# Edits to a nanobody designed against clostridial glutamate decarboxylase

The target is glutamate decarboxylase from Clostridia, possibly a single domain of it.

Target sequence: MWTVIYIASDKETALKVEEAIRSEGFLVATREVMKSKRHGCYIEVIVPESEAQEAQNVILEKNL

Starting nanobody, numbered sequentially along its chain: QVQLVESGGGLVQAGGSLRLSCTASGYTVSDLLVAWYRQAPGKERELVAAIVTDDYTKYADSVKGRFTISRDNTKNTVSLQMDSLKPEDTAVYYCNAILLYTASSPLEEFWGQGTQVTVSS

Co-folded model of the target and the binder:
């Protein structure tokens, strides 16, 4: 069971969020979603539902 | 569409080993986030192991050092090698996958039908 905890418009931002969560020992991945031909892609940062609150706390603590 | 076919479950004595396999169709396993879950009677389904890349895997604490998740891109499979099995590992084991690249907006998870693992003492 997985949930989206962050949506980024570029890969650099998504990787920063992913690395922050991974560095705290939580499981995390990124997923690229094609929004439309005109708008390009966005990146979802996903985590297991059981770790979602802790992963969100990491994002807040690091001002991401 | 991702279709997942699980195999390798069965009955084994404590201390024994089993190897579960999950074969994906419709997509290459390198484009998937693949995980193994298990559910014992009366318990919630819990994450057992996940593979994000060959160098990024994670395990439940209860299985660390005994279970190994791996993938084989040539066979399009993800495997769970289960060693030193205990009766507490008895559960239905499920393969789970998520597409890492998609044109579809909602996060969609795909599940196999599950395979029973029974460890007798």
């Amino acid at each position: 069971m997985w949930t989206v905890i962050y949506i980024a418009s570029d890969k650099e931002t998504a990787l920063k969020v992913e690395e922050a969560i991974r560095s705290e020992g939580f499981l995390v991945a990124t997923r690229e979603v094609m929004k439309s031909k005109r708008h390009g892609c966005y990146i979802e940062v996903i985590v297991p539902e059981s770790e979602a609150q802790e992963a969100q706390n990491v994002i807040l603590e690091k001002n991401l | 569409q991702v279709q997942l076919v699980e195999s390798g479950g069965g009955l084994v004595q404590a201390g024994g080993s089993l190897r579960l396999s999950c074969t994906a169709s419709g997509y290459t396993v390198s484009d998937l986030l693949v995980a193994w879950y298990r559910q014992a009677p009366g318990k919630e389904r819990e994450l057992v192991a996940a593979i994000v890349t060959d160098d990024y895997t994670k395990y439940a604490d209860s299985v660390k050092g005994r279970f190994t998740i791996s993938r084989d891109n040539t066979k399009n499979t993800v495997s769970l090698q289960m060693d030193s099995l205990k009766p507490e590992d008895t559960a239905v084991y499920y393969c789970n996958a998520i597409l890492l690249y998609t044109a579809s907006s909602p996060l969609e998870e795909f599940w196999g039908q599950g395979t029973q693992v029974t460890v007798s003492s």

All structures and binding effects described here are computed predictions, and none has been measured.

## p.Leu33Gln

Leu33, in the binder's CDR1, rests against the target's Trp2. The predicted outcome of p.Leu33Gln is a less stable complex, and the starting design is retained. No reliable pose emerges for the mutant, but a polar amide is probably a poorer partner than leucine for the indole ring.

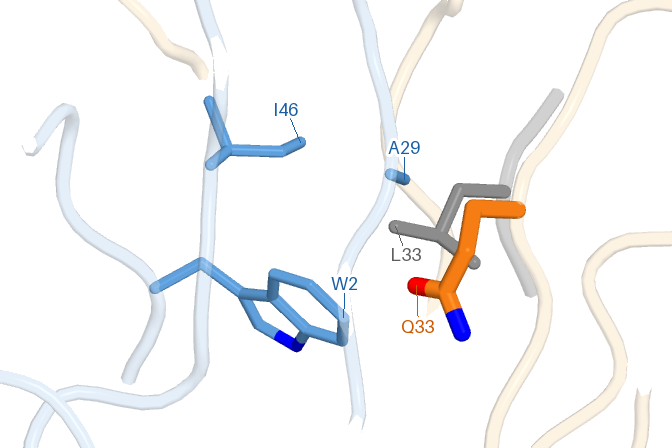
The p.Leu33Gln edit near target Trp2, Ala29 and Ile46, with the old side chain in gray, the new one in orange and target residues in blue. Only one of the repeated predictions is pictured each time, with dashes for its possible hydrogen bonds; the text follows the consensus of the predictions, so the two can differ.

## p.Leu33Gln + p.Tyr101Val + p.Leu107Pro

The same glutamine is joined by edits in CDR3, where Tyr101 lies against the target's Glu32 and Leu107 against its Trp2, Thr3, Val4 and Arg31. Bearing these substitutions, the binder is predicted to bind much less strongly, and they are discarded. Its placement is uncertain. The larger loss suggests that the CDR3 edits add harm, perhaps because proline constrains the loop and lacks leucine's reach.

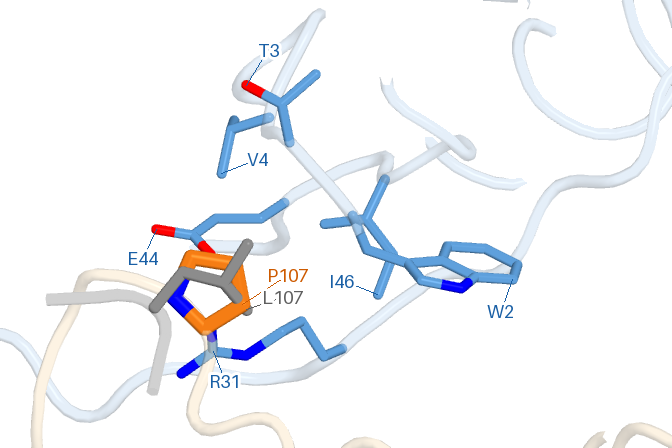
The p.Leu107Pro edit with target Trp2, Thr3, Val4, Arg31, Glu44 and Ile46.

## p.Ile98Pro + p.Tyr101Phe + p.Glu109Trp

In CDR3, Ile98 contacts the target's Trp2 and Ile46, and Tyr101 its Glu32. The binder's Glu109 lies along target Met1 and Trp2, hydrogen bonding to the latter's backbone. The modelled interaction with this mutant suffers badly, so the starting design stands. No dependable pose is obtained. Proline may distort the loop and tryptophan cannot replace a carboxylate as a hydrogen-bond acceptor, but neither effect is isolated.

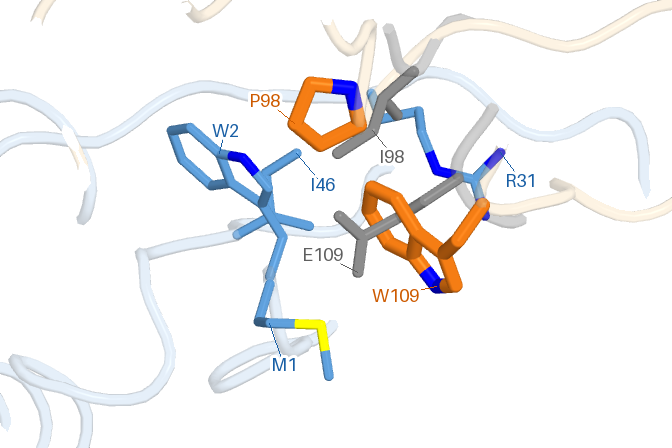
The p.Glu109Trp and p.Ile98Pro edits, laid onto the earlier design's pose, with target Met1, Trp2, Arg31 and Ile46.

## p.Leu99Met + p.Ser104Asn + p.Pro106Arg

These CDR3 residues all graze the target's Arg31, and Ser104 also brushes its Val33. For binding to the target, the combination is predicted to be beneficial, and it becomes the best design so far. The new side chains make the same marginal contacts, while binder Thr102 loses its packing with target Val33 and binder Leu107 with target Val4. The contacts do not explain the gain, and no single edit can be credited.

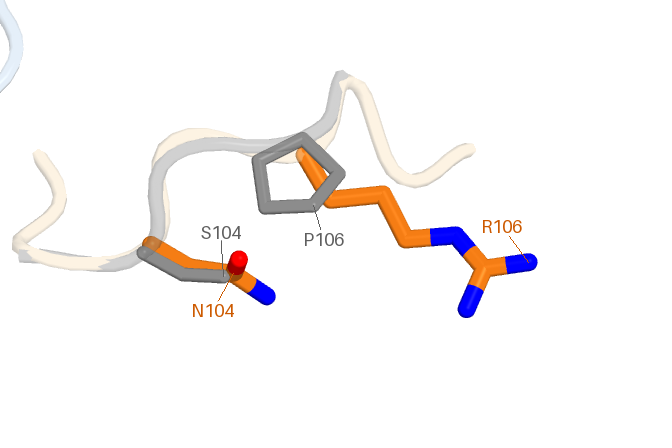
The p.Ser104Asn and p.Pro106Arg edits, with no target residue close enough to be drawn.

## p.Ala50Phe + p.Tyr56Met + p.Ile98Phe

In CDR2, Ala50 just reaches the target's Leu27, while Tyr56 lies against its Arg22 and Leu27 and hydrogen bonds to the backbone of its Phe26 and Val28. The binder's Ile98 meets target Trp2 and Ile46. The expected consequence is greatly weakened binding, and the edits are dropped. The mutant cannot be placed reliably. Crowding by the new rings and loss of the tyrosine are both plausible causes.

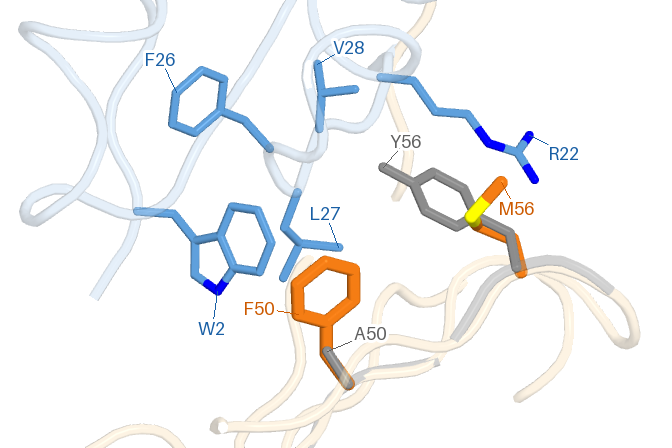
The p.Tyr56Met and p.Ala50Phe edits, laid onto the earlier design's pose, with target Trp2, Arg22, Phe26, Leu27 and Val28.

## p.Tyr56Met + p.Asn104Tyr + p.Ser105Tyr

Methionine again replaces Tyr56, which covers the target's Arg22 and Leu27. In CDR3, Asn104 and Ser105 skim the target's Arg31 and Val33, and Ser105 also its Tyr42 and Glu44. With the best design so far as the baseline, these edits sharply lower predicted affinity and are not kept.

Met56 only brushes target Arg22, Tyr104 finds no lasting contact and Tyr105 grazes target Arg31. A salt bridge between binder Lys58 and target Glu51 also disappears. CDR2 appears to lose its hold without compensation from the new tyrosines.

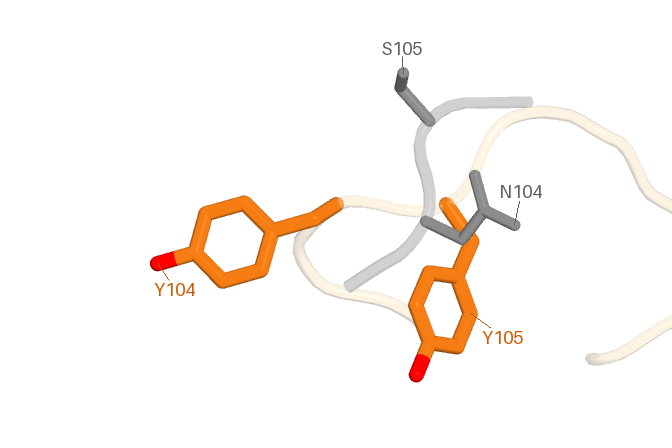
The p.Ser105Tyr and p.Asn104Tyr edits, with the old binder laid onto the new pose and no target residue close enough to be drawn.

## p.Thr28Ser + p.Lys58Trp + p.Tyr101Phe

Thr28 in CDR1 has no persistent target contact. Lys58 in CDR2 touches the target's Leu27, hydrogen bonds to its Gly25 backbone and pairs with its Glu51, while the binder's Tyr101 rests on target Glu32. Together, the edits are predicted to stabilize the complex, and the mutant becomes the best design so far.

Trp58 keeps the Leu27 contact but gives up the lysine's polar bonds. Phe101 still meets target Glu32, Ser28 stays uninvolved, and framework Leu47 now reaches target Pro48. A broad indole may suit the target's leucine better than lysine does, although its contribution is not isolated.

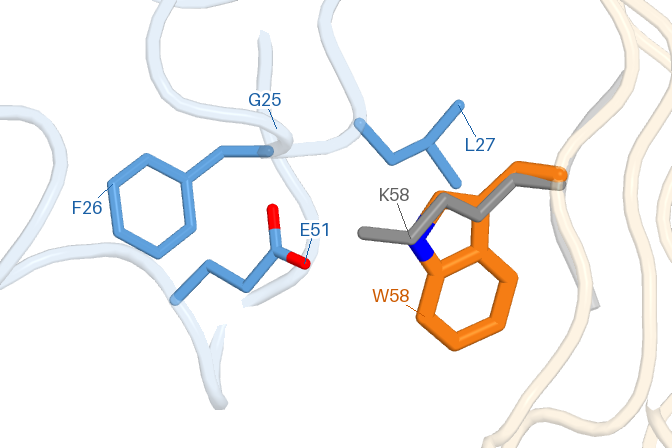
The p.Lys58Trp edit with target Gly25, Phe26, Leu27 and Glu51.

## p.Leu33Tyr + p.Tyr56Arg + p.Ser105Thr

The binder's Leu33 meets target Trp2, its Tyr56 spans target Arg22 and Leu27, and its Ser105 lightly touches the area around target Val33 and Tyr42. Bearing these substitutions, the binder is expected to bind far less strongly, and they are rejected.

Tyr33 leaves Trp2 for the target's Ala29, Thr30 and Ile46, hydrogen bonding to the Thr30 backbone. Arg56 forms a salt bridge with target Glu18, but loses Leu27 and sits against the like-charged Arg22. Thr105 remains peripheral. Binder Tyr37 and Glu109 lose hydrogen bonds to target Trp2 and Met1, respectively. The new bonds apparently cannot offset the repulsion and lost contacts.

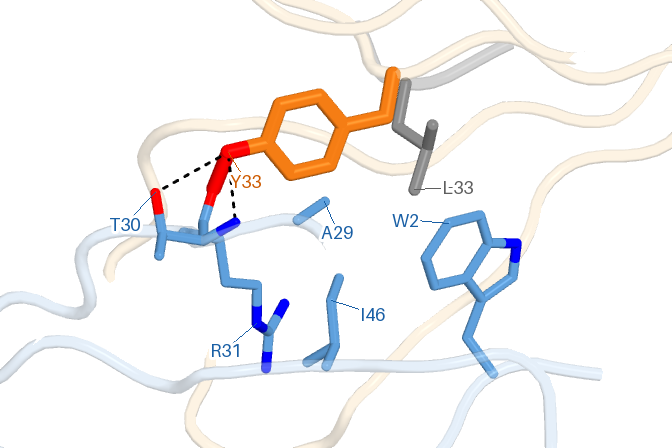
The p.Leu33Tyr edit with target Trp2, Ala29, Thr30, Arg31 and Ile46.

## p.Tyr56Pro + p.Trp58Tyr + p.Leu107Tyr

The binder's Tyr56 and Trp58 share the target's Leu27, while its Leu107 now nestles among target Trp2, Thr3, Arg31 and Ile46. The predicted interaction suffers severely, leaving the best design so far in place. There is no trustworthy pose to inspect. Both CDR2 and CDR3 contacts are altered, so this mutant alone cannot locate the damage.

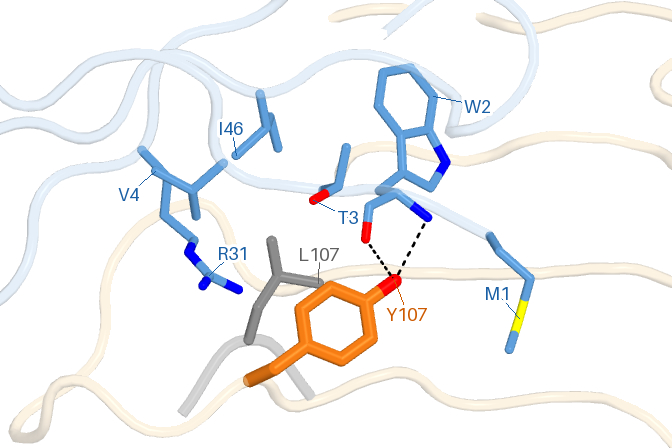
The p.Leu107Tyr edit with target Met1, Trp2, Thr3, Val4, Arg31 and Ile46.

## p.Tyr56Phe

This edit removes only the hydroxyl of Tyr56, the residue that covers the target's Arg22 and Leu27 and bonds to its Phe26 and Val28 backbone. For predicted binding it is essentially inconsequential, and tyrosine is retained. Phe56 loses those hydrogen bonds but lies against target Arg22, Leu27 and Val28, and binder Asp55 gains a backbone hydrogen bond to Arg22. The ring thus seems to matter more than the hydroxyl.

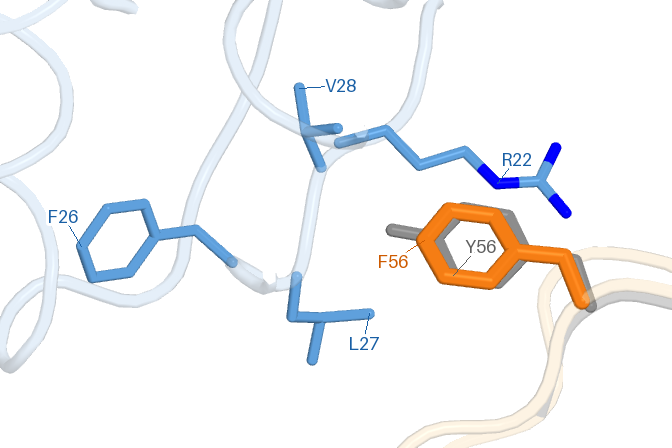
The p.Tyr56Phe edit with target Arg22, Phe26, Leu27 and Val28.

## p.Ser105Val

The binder's Ser105 skims the target's Arg31, Val33, Tyr42 and Glu44. The computed consequence of p.Ser105Val is roughly preserved binding, and serine stays. Valine touches the same residues just as lightly, probably burying too little surface for its greater hydrophobicity to matter.

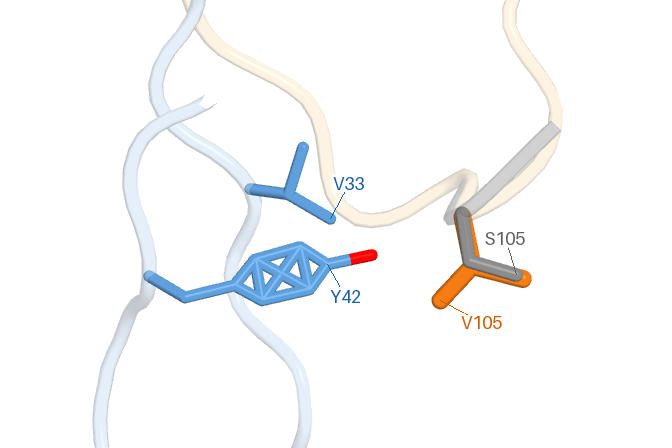
The p.Ser105Val edit with target Val33 and Tyr42.

## p.Leu107Tyr

Here tyrosine alone replaces Leu107, which sits among the target's Trp2, Thr3, Arg31 and Ile46. Relative to the best design so far, the edit greatly lowers predicted affinity and is discarded.

Tyr107 holds no steady target contact, and binder Glu109 loses its packing with target Met1 and Trp2 and its bond to the Trp2 backbone. Gains elsewhere, including a bond from binder Trp58 to the target's Gly25 backbone, do not compensate. The site probably fits a branched aliphatic chain but not a long, rigid ring. This edit could by itself account for the earlier loss in the mutant that contained it.

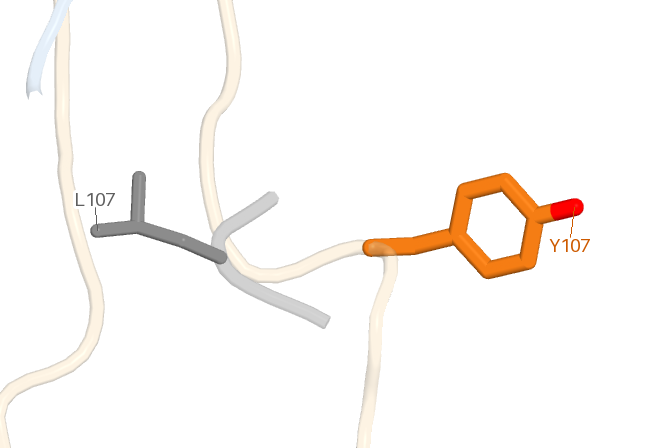
The p.Leu107Tyr edit, with the old binder laid onto the new pose and no target residue close enough to be drawn.

## p.Tyr56Leu

Leucine replaces the CDR2 ring that bridges the target's Arg22 and Leu27. The predicted outcome is a destabilized complex, so Tyr56 remains. Leu56 keeps Arg22 but loses Leu27 and the backbone hydrogen bonds, although binder Val52 gains contact with target Ala29. Since phenylalanine is tolerated, hydrophobicity alone seems insufficient: the position probably needs an aromatic ring's reach and flat face.

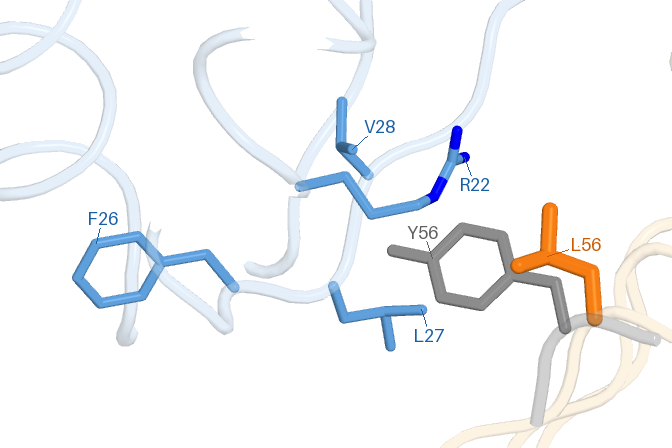
The p.Tyr56Leu edit with target Arg22, Phe26, Leu27 and Val28.

## p.Asn96Leu

Asn96, at the base of CDR3, hydrogen bonds to the target's Trp2. Bearing p.Asn96Leu, the binder is predicted to bind more strongly, and this becomes the best design so far.

Leu96 only grazes Trp2. Framework Trp111 gains contact with target Met1, while binder Tyr37 loses its bond to the Met1 backbone and binder Glu109 its packing with Trp2. The contacts explain the gain only partly, but leucine may provide a better nonpolar setting for the target's first residues.

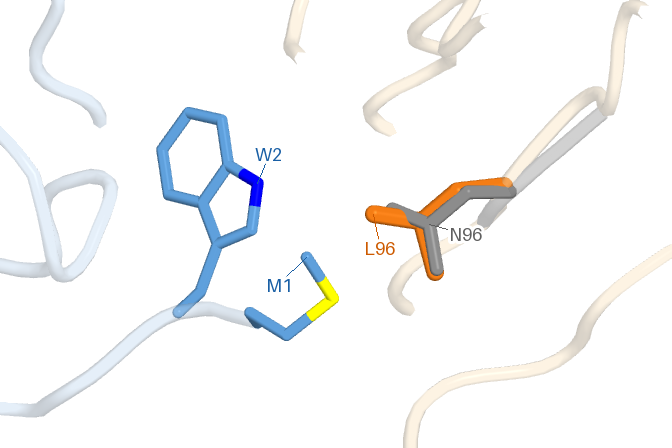
The p.Asn96Leu edit with target Met1 and Trp2.

## p.Leu96Asp + p.Leu100Asn + p.Ser105Gly

In CDR3, Leu96 brushes the target's Trp2, Leu100 pairs backbone to backbone with its Glu32, and Ser105 grazes the area around its Val33. The interaction is predicted to suffer heavily, and the edits are set aside.

Each new residue keeps its predecessor's contacts. Around target Met1, binder Tyr37 trades packing for a backbone hydrogen bond and binder Glu109 loses its bond. Binder Phe101 and Thr102 gain contact with target Met34 and Val33, respectively. Burying aspartate's charge or loosening the loop with glycine could be costly, but the contacts do not settle the cause.

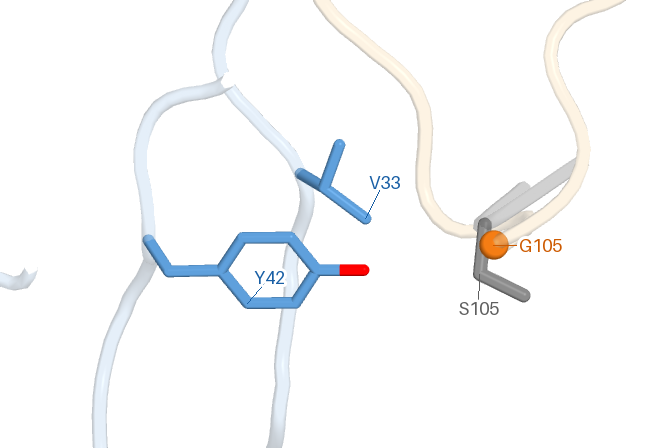
The p.Ser105Gly edit with target Val33 and Tyr42.

## p.Leu33Trp + p.Leu96Met + p.Thr102Asp

The binder's Leu33 rests on target Trp2, which its Leu96 touches lightly. Thr102 in CDR3 pairs with the backbone of the target's Glu32 and Met34. For binding, this combination is predicted to be very harmful, and it is not adopted.

Trp33 reaches target Trp2, Leu27 and Ala29, and Met96 still grazes Trp2. Asp102 keeps the backbone pairing and adds a salt bridge to target Arg31. However, binder Tyr37 and Glu109 lose interactions with target Met1, and binder Leu47 leaves target Pro48. The bulky Trp33 may wedge the framework away, though the edits are not separated.

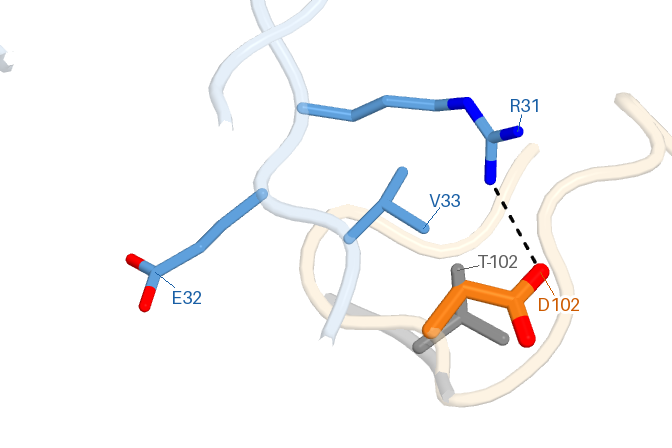
The p.Thr102Asp edit with target Arg31, Glu32 and Val33.

## p.Leu33Ile + p.Ile98Ala + p.Thr102Ala

The binder's Leu33 and Ile98 both meet target Trp2, Ile98 also meets target Ile46, and Thr102 bonds to the target's Glu32 and Met34 backbone. The predicted consequence is much weaker binding, and the edits are discarded. No reliable pose is found. Alanine can still form backbone bonds at position 102, so lost packing around Trp2 is a plausible but unproven cause.

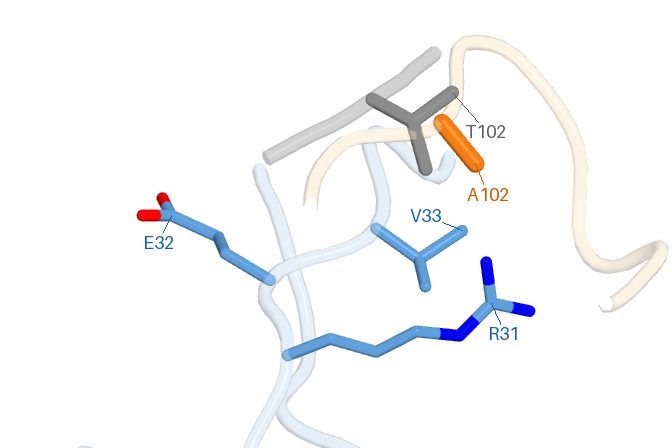
The p.Thr102Ala edit with target Arg31, Glu32 and Val33.

## The resulting design and what the target favors

The best design overall carries p.Thr28Ser + p.Lys58Trp + p.Asn96Leu + p.Leu99Met + p.Tyr101Phe + p.Ser104Asn + p.Pro106Arg. It is predicted to bind far better than the starting nanobody, and its interface is modelled with confidence.

Final sequence: QVQLVESGGGLVQAGGSLRLSCTASGYSVSDLLVAWYRQAPGKERELVAAIVTDDYTWYADSVKGRFTISRDNTKNTVSLQMDSLKPEDTAVYYCLAIMLFTANSRLEEFWGQGTQVTVSS

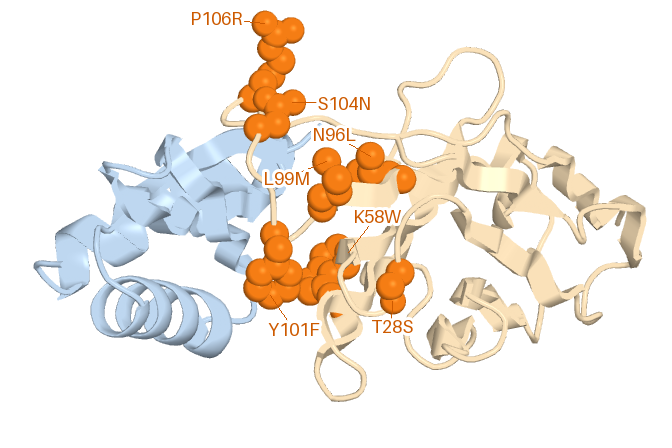
The whole final complex, with the target in pale blue, the binder in pale orange and side chains that differ from the start as orange spheres.

The predictions favor aliphatic side chains around the target's Trp2: leucine at binder positions 33, 96 and 107, and isoleucine at 98, although that position is only varied alongside others. Binder Tyr37, Glu109 and Trp111 hold the target's N-terminus, with Glu109 bonding to its backbone.

At the target's Arg22 and Leu27, the predictions favor tyrosine or phenylalanine at binder position 56. Trp58 adds cover for Leu27, though it arrives with other edits. Binder residues 100 and 102 pair with the backbone of target Glu32 and Met34, a contact that depends more on loop shape than on side-chain identity. The peripheral position 105 accepts serine or valine.

The predictions disfavor glutamine at binder position 33, leucine at 56 and tyrosine at 107. More tentatively, since the evidence comes from combined edits, they argue against prolines at contact positions, large rings at 33, a positive charge beside target Arg22, and new salt bridges gained at the expense of the contacts around target Met1, Trp2 and Leu27.